Q: What is the target, and where is the site?

A: It is a LysR-family helix-turn-helix regulatory protein from Pseudomonadota. The site spans helices, strands and loops rich in arginine and lysine.

Q: Here is the target: MGLDDALIFTRVVEQHSFTSAAVTLGMQKSTVSRRIAQLEERLGVRLLNRTTRKLRLTEVGQAYYERCRQIM

And the starting antibody Fv: VH: EVQLVQSGAEVKKPGSSVKVSCKASGGSFSDYELSWVRQAPGQGLEWMGAIDPGSGDTNYAQKFQGRVTITADESTSTAYMELSSLRSEDTAVYYCARLWDFRIPLGYWGQGTLVTVSS VL: NFMLTQPHSVSESPGKTVTISCTRSSGSIDDEMVQWYQQRPGSAPTTVIYEDSNRPSGVPDRFSGSIDSSSNSASLTISGLKTEDEADYYCQSLDTSIGYVIFGGGTKLTVL

This is the structural model for those sequences.
């Protein structure tokens, strides 16, 4: 897991949007989505849930986000 | 592996209600939003609404607002769609589906439930 | 909310390539990601493309998806057509302003 994946995840959480994070990061939205899915696969946990209305953190996702904030 | 198994076909009279079930297995029921989609004979796919089983939050397409109720029972890993005030135009196959998730295993569909509304 | 417009039908010979378009009526096709579903007669839909261009496991690489921002559309391309590809195809996106799933009208593919 690289530092870039943690940055991508953190941006998505803070902006509550894959699309908004993609714009901010200068990335394609499908790439942001794929990198988050790959991060979750490597960690063996789910960090985010996405509904038709909102993006929310799992309990593990909240803990991971807080840790990412401390490092950055 | 996630499977979605729906209740059997139903024949209903106009003005009545129908409640279709969708049992999820092979995964965490509460982790994924579940949609209901219908398809009238010879017609396209029509999204009716969705539920987040973890929070109980629902969102209904405007066309069905006031007639559709989507619920979930976490203890049985089962979602339900109830459509009231049935008309002949409601004759369709009703699907439950997991359509919106950024993860690779996207687009799990139930087998469909035919609801026929006739007098 | 917006509509997704698909051709009603397309046809092509086995071994050839077909492209099915999906044009968004208002707002940008780039606002949300596009999925494509295949539906054979009597069966539930199955996913052939998700998130614009990704293939689920088990979907052959002759299925590809793309986005054209200038025409405000998505496309499903099927190369090396086989008779088993004969089905209805639907594009799908999300209207984030209201949280609705939007389906295209569907395209009947005939393989002649």
């Amino acid at each position: 897991m690289g530092l870039d994946d943690a940055l991508i995840f953190t941006r998505v959480v803070e902006q509550h949007s894959f699309t908004s994070a993609a714009v901010t990061l200068g990335m394609q939205k499908s790439t942001v989505s794929r990198r988050i899915a790959q991060l979750e696969e490597r960690l063996g946990v789910r960090l985010l849930n996405r509904t038709t209305r909102k993006l929310r953190l799992t309990e593990v996702g909240q803990a991971y986000y807080e840790r990412c904030r401390q490092i950055m | 592996e996630v499977q979605l198994v729906q209740s059997g076909a139903e024949v209903k009279k106009p003005g009545s209600s129908v409640k279709v079930s969708c049992k999820a297995s092979g995964g965490s029921f509460s982790d994924y939003e579940l949609s209901w989609v219908r398809q009238a004979p010879g017609q396209g796919l029509e999204w009716m609404g969705a539920i987040d089983p973890g929070s109980g939050d629902t969102n209904y397409a405007q066309k069905f607002q006031g007639r559709v109720t989507i619920t979930a029972d976490e203890s049985t890993s089962t979602a339900y769609m109830e459509l009231s005030s049935l008309r002949s135009e409601d004759t369709a196959v009703y699907y439950c589906a997991r359509l919106w998730d950024f993860r690779i295993p996207l687009g799990y569909w139930g087998q469909g439930t035919l609801v026929t509304v006739s007098s | 909310n917006f509509m997704l417009t698909q051709p009603h039908s397309v046809s092509e010979s086995p071994g050839k390539t077909v492209t099915i378009s999906c044009t968004r009526s208002s707002g940008s096709i780039d606002d949300e990601m596009v999925q494509w579903y295949q539906q054979r007669p009597g069966s539930a839909p199955t996913t052939v493309i998700y998130e614009d261009s990704n293939r689920p496991s088990g979907v052959p690489d002759r299925f590809s998806g793309s986005i054209d921002s200038s025409s405000n559309s998505a496309s499903l391309t099927i190369s090396g057509l086989k008779t088993e590809d004969e089905a209805d195809y639907y594009c799908q996106s999300l209207d984030t302003s209201i949280g609705y799933v939007i389906f295209g009208g569907g395209t009947k593919l005939t393989v002649l």

How should I read the results?

A: The structures and binding effects, however plausible, are computed rather than measured. Numbering is sequential along each chain. Binder residues carry VH or VL; unprefixed residues are the target's.

Q: Which direction does binding move with VH W100→E?

A: The tryptophan rests against R50 and T51. Predicted binding stays about flat, so the start remains the working design. Glutamate forms a salt bridge with R50, perhaps offsetting the lost packing.

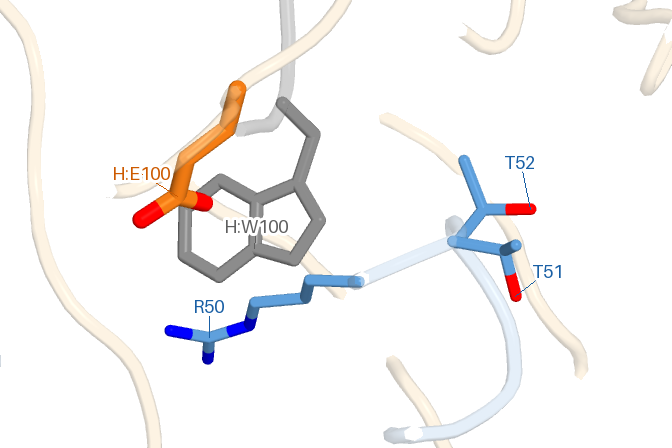
VH W100→E, with the old side chain gray, the new one orange, and target R50, T51 and T52 blue. In every panel, a dashed line is a polar contact in that particular model; some don't hold up in repeat predictions, and the text doesn't count them.

Q: Would you expect VH F102→V + VL D31→N to help?

A: The phenylalanine nestles among F18, I36, A37, E40 and L48; the aspartate's backbone hydrogen-bonds to T19. No, predicted engagement barely shifts, and neither change is kept. Asparagine preserves the backbone bond, but valine only grazes the target, so the contacts don't explain the tolerance.

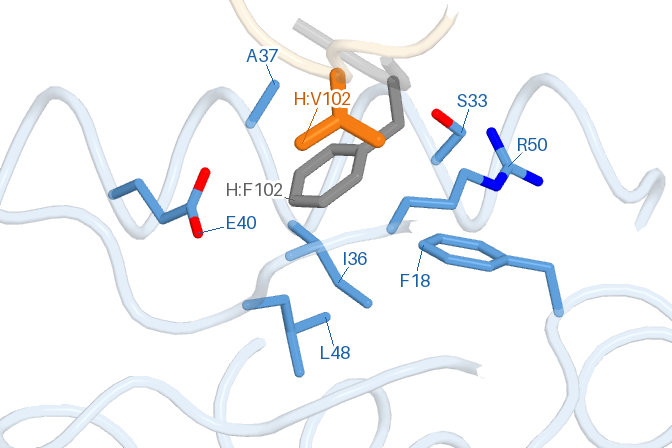
VH F102→V beside target F18, I36, A37 and L48.

Q: Tell me whether VH Y32→A + VH R103→L affects binding.

A: Both original residues lean on R46, and the arginine also bonds to E40 and the L48 backbone. Predicted binding weakens, so the pair is dropped. No reliable pose emerges; losing the E40 salt bridge may contribute.

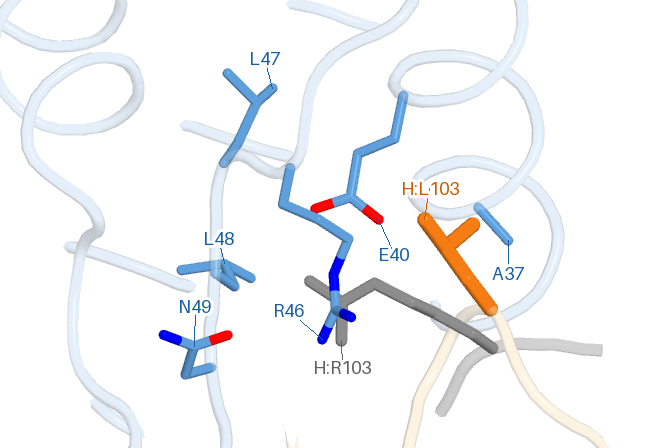
VH R103→L near target E40, R46 and L48.

Q: Predict how VH N59→W + VL D52→R shifts affinity.

A: The asparagine hydrogen-bonds to R53, and the aspartate pairs with K29. Affinity is expected to drop, and the working design stands. The geometry is uncertain, though arginine might repel K29 and tryptophan might crowd R53.

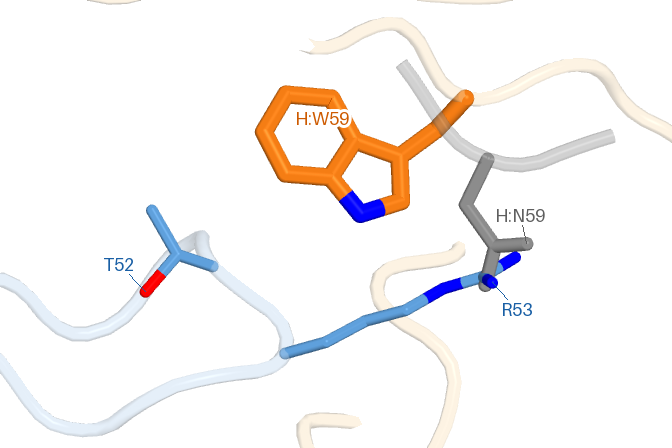
VH N59→W beside target T52 and R53.

Q: True or false: VH T58→L + VH R103→K makes a weaker binder.

A: The threonine brushes R53, while the arginine engages E40, R46 and L48. True, as modelled, so neither stays. There is no dependable pose. Lysine keeps the charge but lacks arginine's branched hydrogen-bonding group, although either change could be responsible.

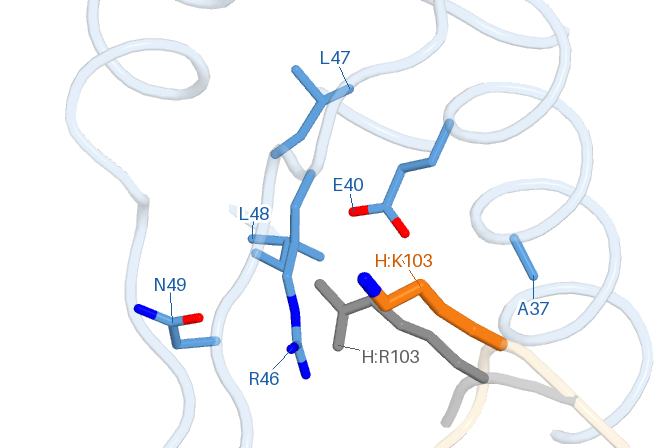
VH R103→K near target E40, R46 and L48.

Q: Describe the change in predicted affinity from VH L99→Q.

A: The leucine has no stable target contact. Predicted affinity rises, and this becomes the working design. Glutamine hydrogen-bonds to the R50 backbone, which a leucine side chain cannot do, and that probably helps. Nearby, VH R103 moves away from the like-charged R46 and meets A37, while VH W100 leaves R50.

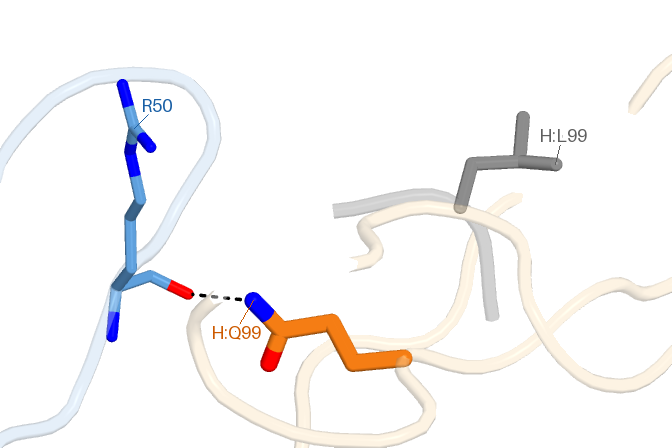
VH L99→Q beside target R50, with the old binder laid onto the new pose.

Q: Which way does binding move with VH N59→R + VL M33→Y?

A: The asparagine bonds to R53, and the methionine lies against K29. Predicted binding moves sharply downward; both changes are discarded. Without a trustworthy pose, repulsion from R53 and crowding by tyrosine are only possibilities.

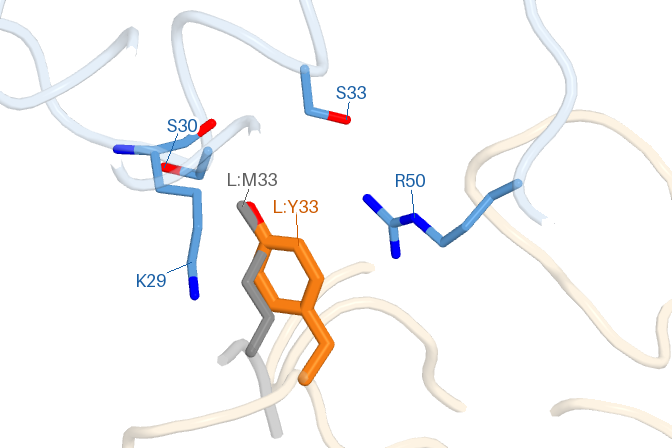
VL M33→Y near target K29, S30 and S33.

Q: Would you expect VH S55→D + VL I98→V to help?

A: Neither original residue touches the target consistently. Yes, the pair is predicted to help, and both join the working design. The aspartate forms a salt bridge with K54, while valine makes no steady contact. Further bridges link VH D57 to R53 and K54, and VL E51 to R50. Charge matching with this basic loop is the likely reason, though the round isolates neither change.

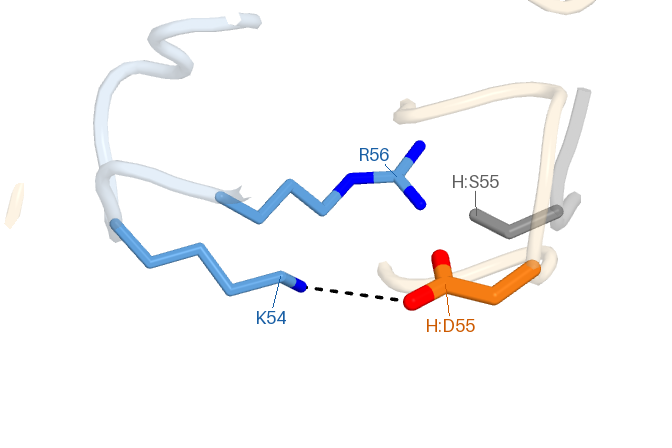
VH S55→D beside target K54 and R56.

Q: Tell me whether VH D31→R + VH D52→T affects binding.

A: The first aspartate now bonds to N49 through its backbone; the second pairs with R56. Modelled binding weakens, so both aspartates stay. The arginine sits against positive R46, threonine only skims T51, and VH D55 switches from K54 to R56. Poorer charge matching probably explains the loss.

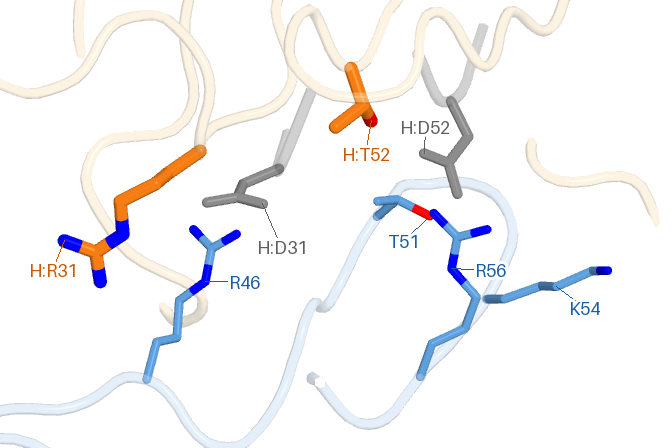
VH D31→R + VH D52→T with target R46, T51, K54 and R56.

Q: Predict how VH E33→R + VL L94→Y shifts affinity.

A: The glutamate touches T51 and hydrogen-bonds to the side chain and backbone of T52, which the leucine also contacts. Computed affinity drops steeply, and the pair is rejected. The pose is unresolved, but two larger residues may disrupt the fit around T52.

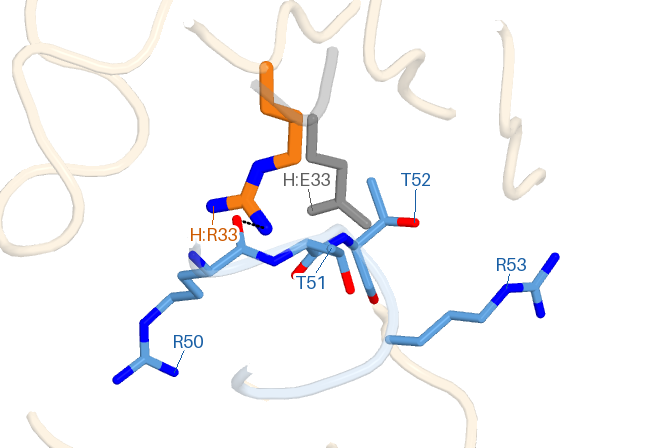
VH E33→R near target T51, T52 and R53.

Q: True or false: VL M33→Q weakens binding.

A: The methionine rests on K29. True, binding is predicted to weaken, so methionine stays. Glutamine gains a hydrogen bond to R50, but VL G99 loses its backbone bond to T52. The new polar contact apparently cannot repay that loss and the lost packing.

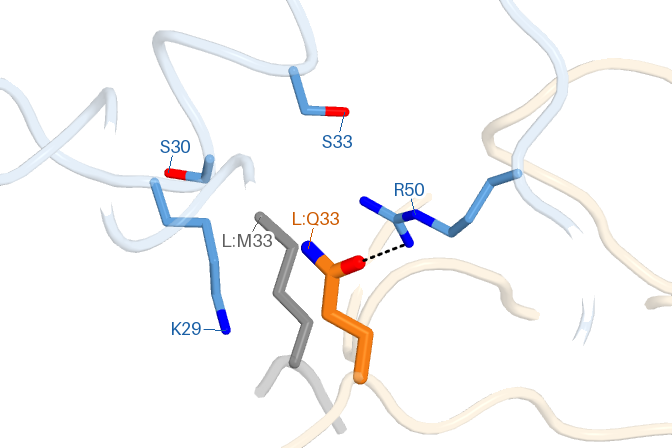
VL M33→Q beside target K29, S30 and R50.

Q: Describe what VH W100→Q does to predicted affinity.

A: In the working design, this tryptophan no longer has a steady target contact. Predicted affinity rises, and the change is carried forward. Glutamine has none either, but VH Q99 gains a hydrogen bond to N49, and VH F102 settles against the same residue. Removing bulk may let these neighbours seat better.

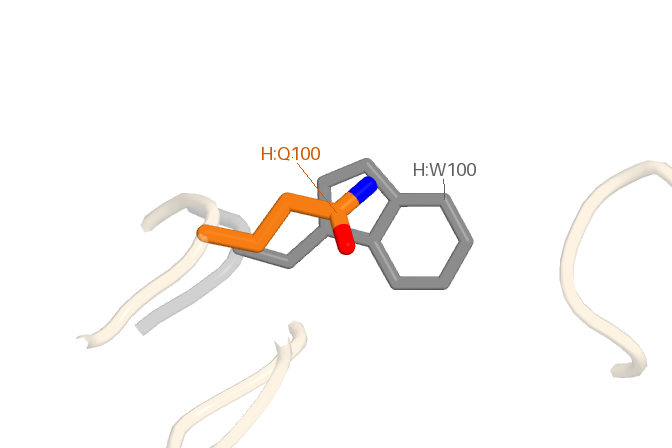
VH W100→Q, with no target residue close enough to draw.

Q: Which direction does binding move with VH F102→I?

A: The phenylalanine contacts F18, I36, A37, E40, L48 and N49, and its backbone bonds to R50. Predicted binding moves downward, so phenylalanine stays. Isoleucine keeps F18, A37 and the backbone bond but loses the other partners, suggesting it fills the pocket less well.

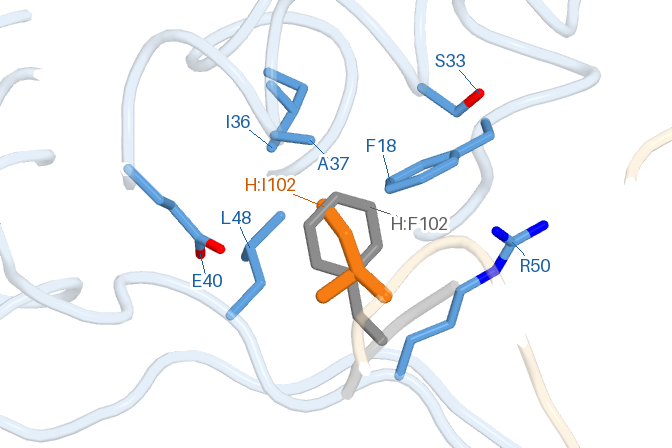
VH F102→I among target F18, I36, A37 and L48.

Q: Would you expect VH F102→M to help?

A: It replaces the same ring between F18, I36 and L48. No, it is expected to hinder engagement, and is set aside. Methionine retains much of the hydrophobic packing, but lacks the E40 and N49 contacts and the backbone bond to R50. Shape may matter as well as hydrophobicity.

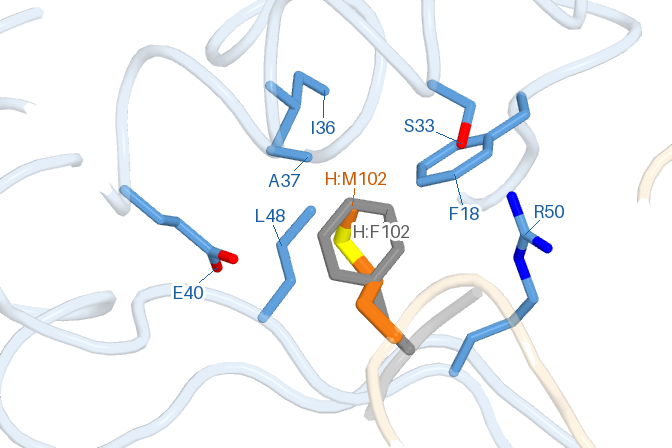
VH F102→M among target F18, I36, L48 and R50.

Q: Tell me whether VL M33→Y alone affects binding.

A: The methionine now lies against K29 and S30. Predicted binding weakens greatly, and the working design is unchanged. Tyrosine hydrogen-bonds to both their backbones and still touches K29, while VH Q99 loses its N49 bond. The ring may be too bulky, but these contacts hardly explain so large a fall.

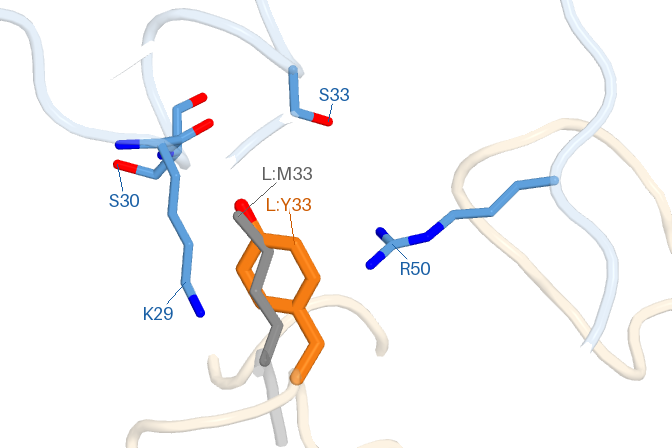
VL M33→Y beside target K29, S30, S33 and R50.

Q: Predict how VH F102→D shifts affinity.

A: The phenylalanine occupies a largely hydrophobic pocket edged by E40. Affinity is predicted to drop, so the change is not kept. Aspartate pairs with R46 and bonds to the R50 backbone, but lies close to negative E40. Repulsion and lost packing probably outweigh those gains.

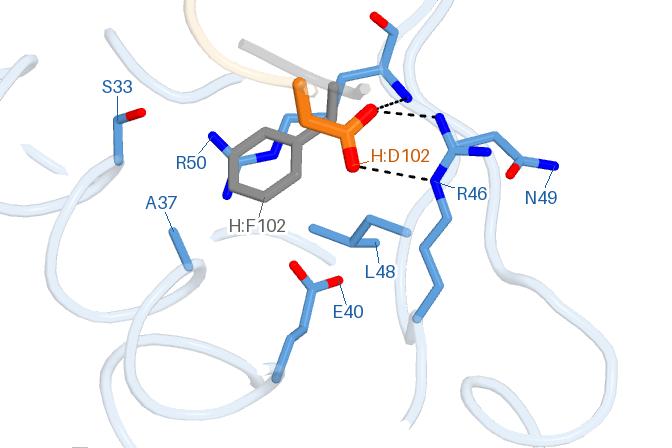
VH F102→D near target E40, R46 and R50.

Q: True or false: VH F102→Y makes a weaker binder.

A: The original ring reaches I36, A37 and L48 as well as F18 and E40. True, by prediction, and phenylalanine is retained. Tyrosine hydrogen-bonds to E40 and keeps F18, but loses I36, A37, L48 and N49. Accommodating the hydroxyl may displace the ring.

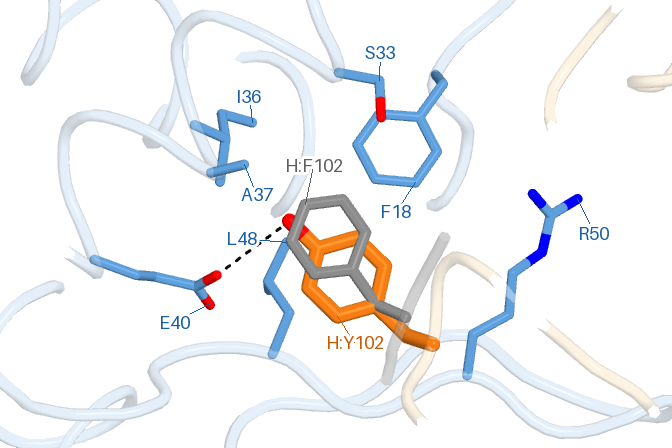
VH F102→Y among target F18, I36, E40 and L48.

Q: Which design is best overall?

A: The one carrying VH S55→D + VH L99→Q + VH W100→Q + VL I98→V, predicted to bind far better than the start, with a confidently modelled interface: VH: EVQLVQSGAEVKKPGSSVKVSCKASGGSFSDYELSWVRQAPGQGLEWMGAIDPGDGDTNYAQKFQGRVTITADESTSTAYMELSSLRSEDTAVYYCARQQDFRIPLGYWGQGTLVTVSS VL: NFMLTQPHSVSESPGKTVTISCTRSSGSIDDEMVQWYQQRPGSAPTTVIYEDSNRPSGVPDRFSGSIDSSSNSASLTISGLKTEDEADYYCQSLDTSVGYVIFGGGTKLTVL

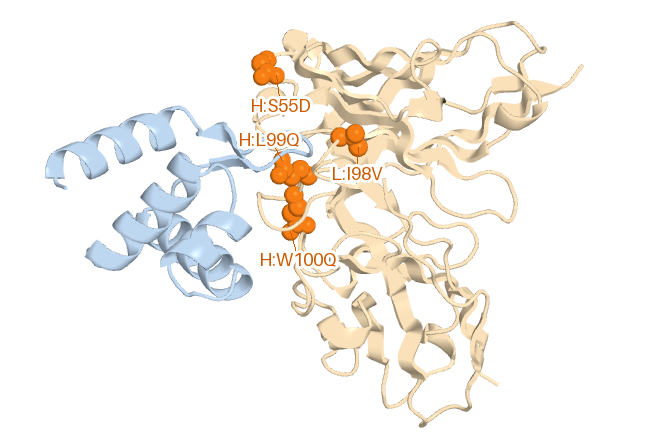
The final complex, with the target pale blue, the binder pale orange, and side chains differing from the start as orange spheres.

Q: What does this target want from a binder?

A: The predictions favor phenylalanine at VH 102, against F18, I36, A37 and L48. Every replacement in the final background does worse, although valine is tolerated in an earlier paired round. Beside it, they favor glutamine at VH 99 to hydrogen-bond with N49 and R50, and glutamine over tryptophan at VH 100. At VL 33, flexible, nonpolar methionine against K29 and S30 beats glutamine and especially tyrosine.

Paired rounds suggest, less firmly, aspartates at VH 52 and 55 facing R56 and K54, glutamate at VH 33 holding T52, asparagine at VH 59 against R53, and arginine at VH 103. The predictions disfavor adding positive charge opposite this basic surface: every pair that introduces an arginine fares worse.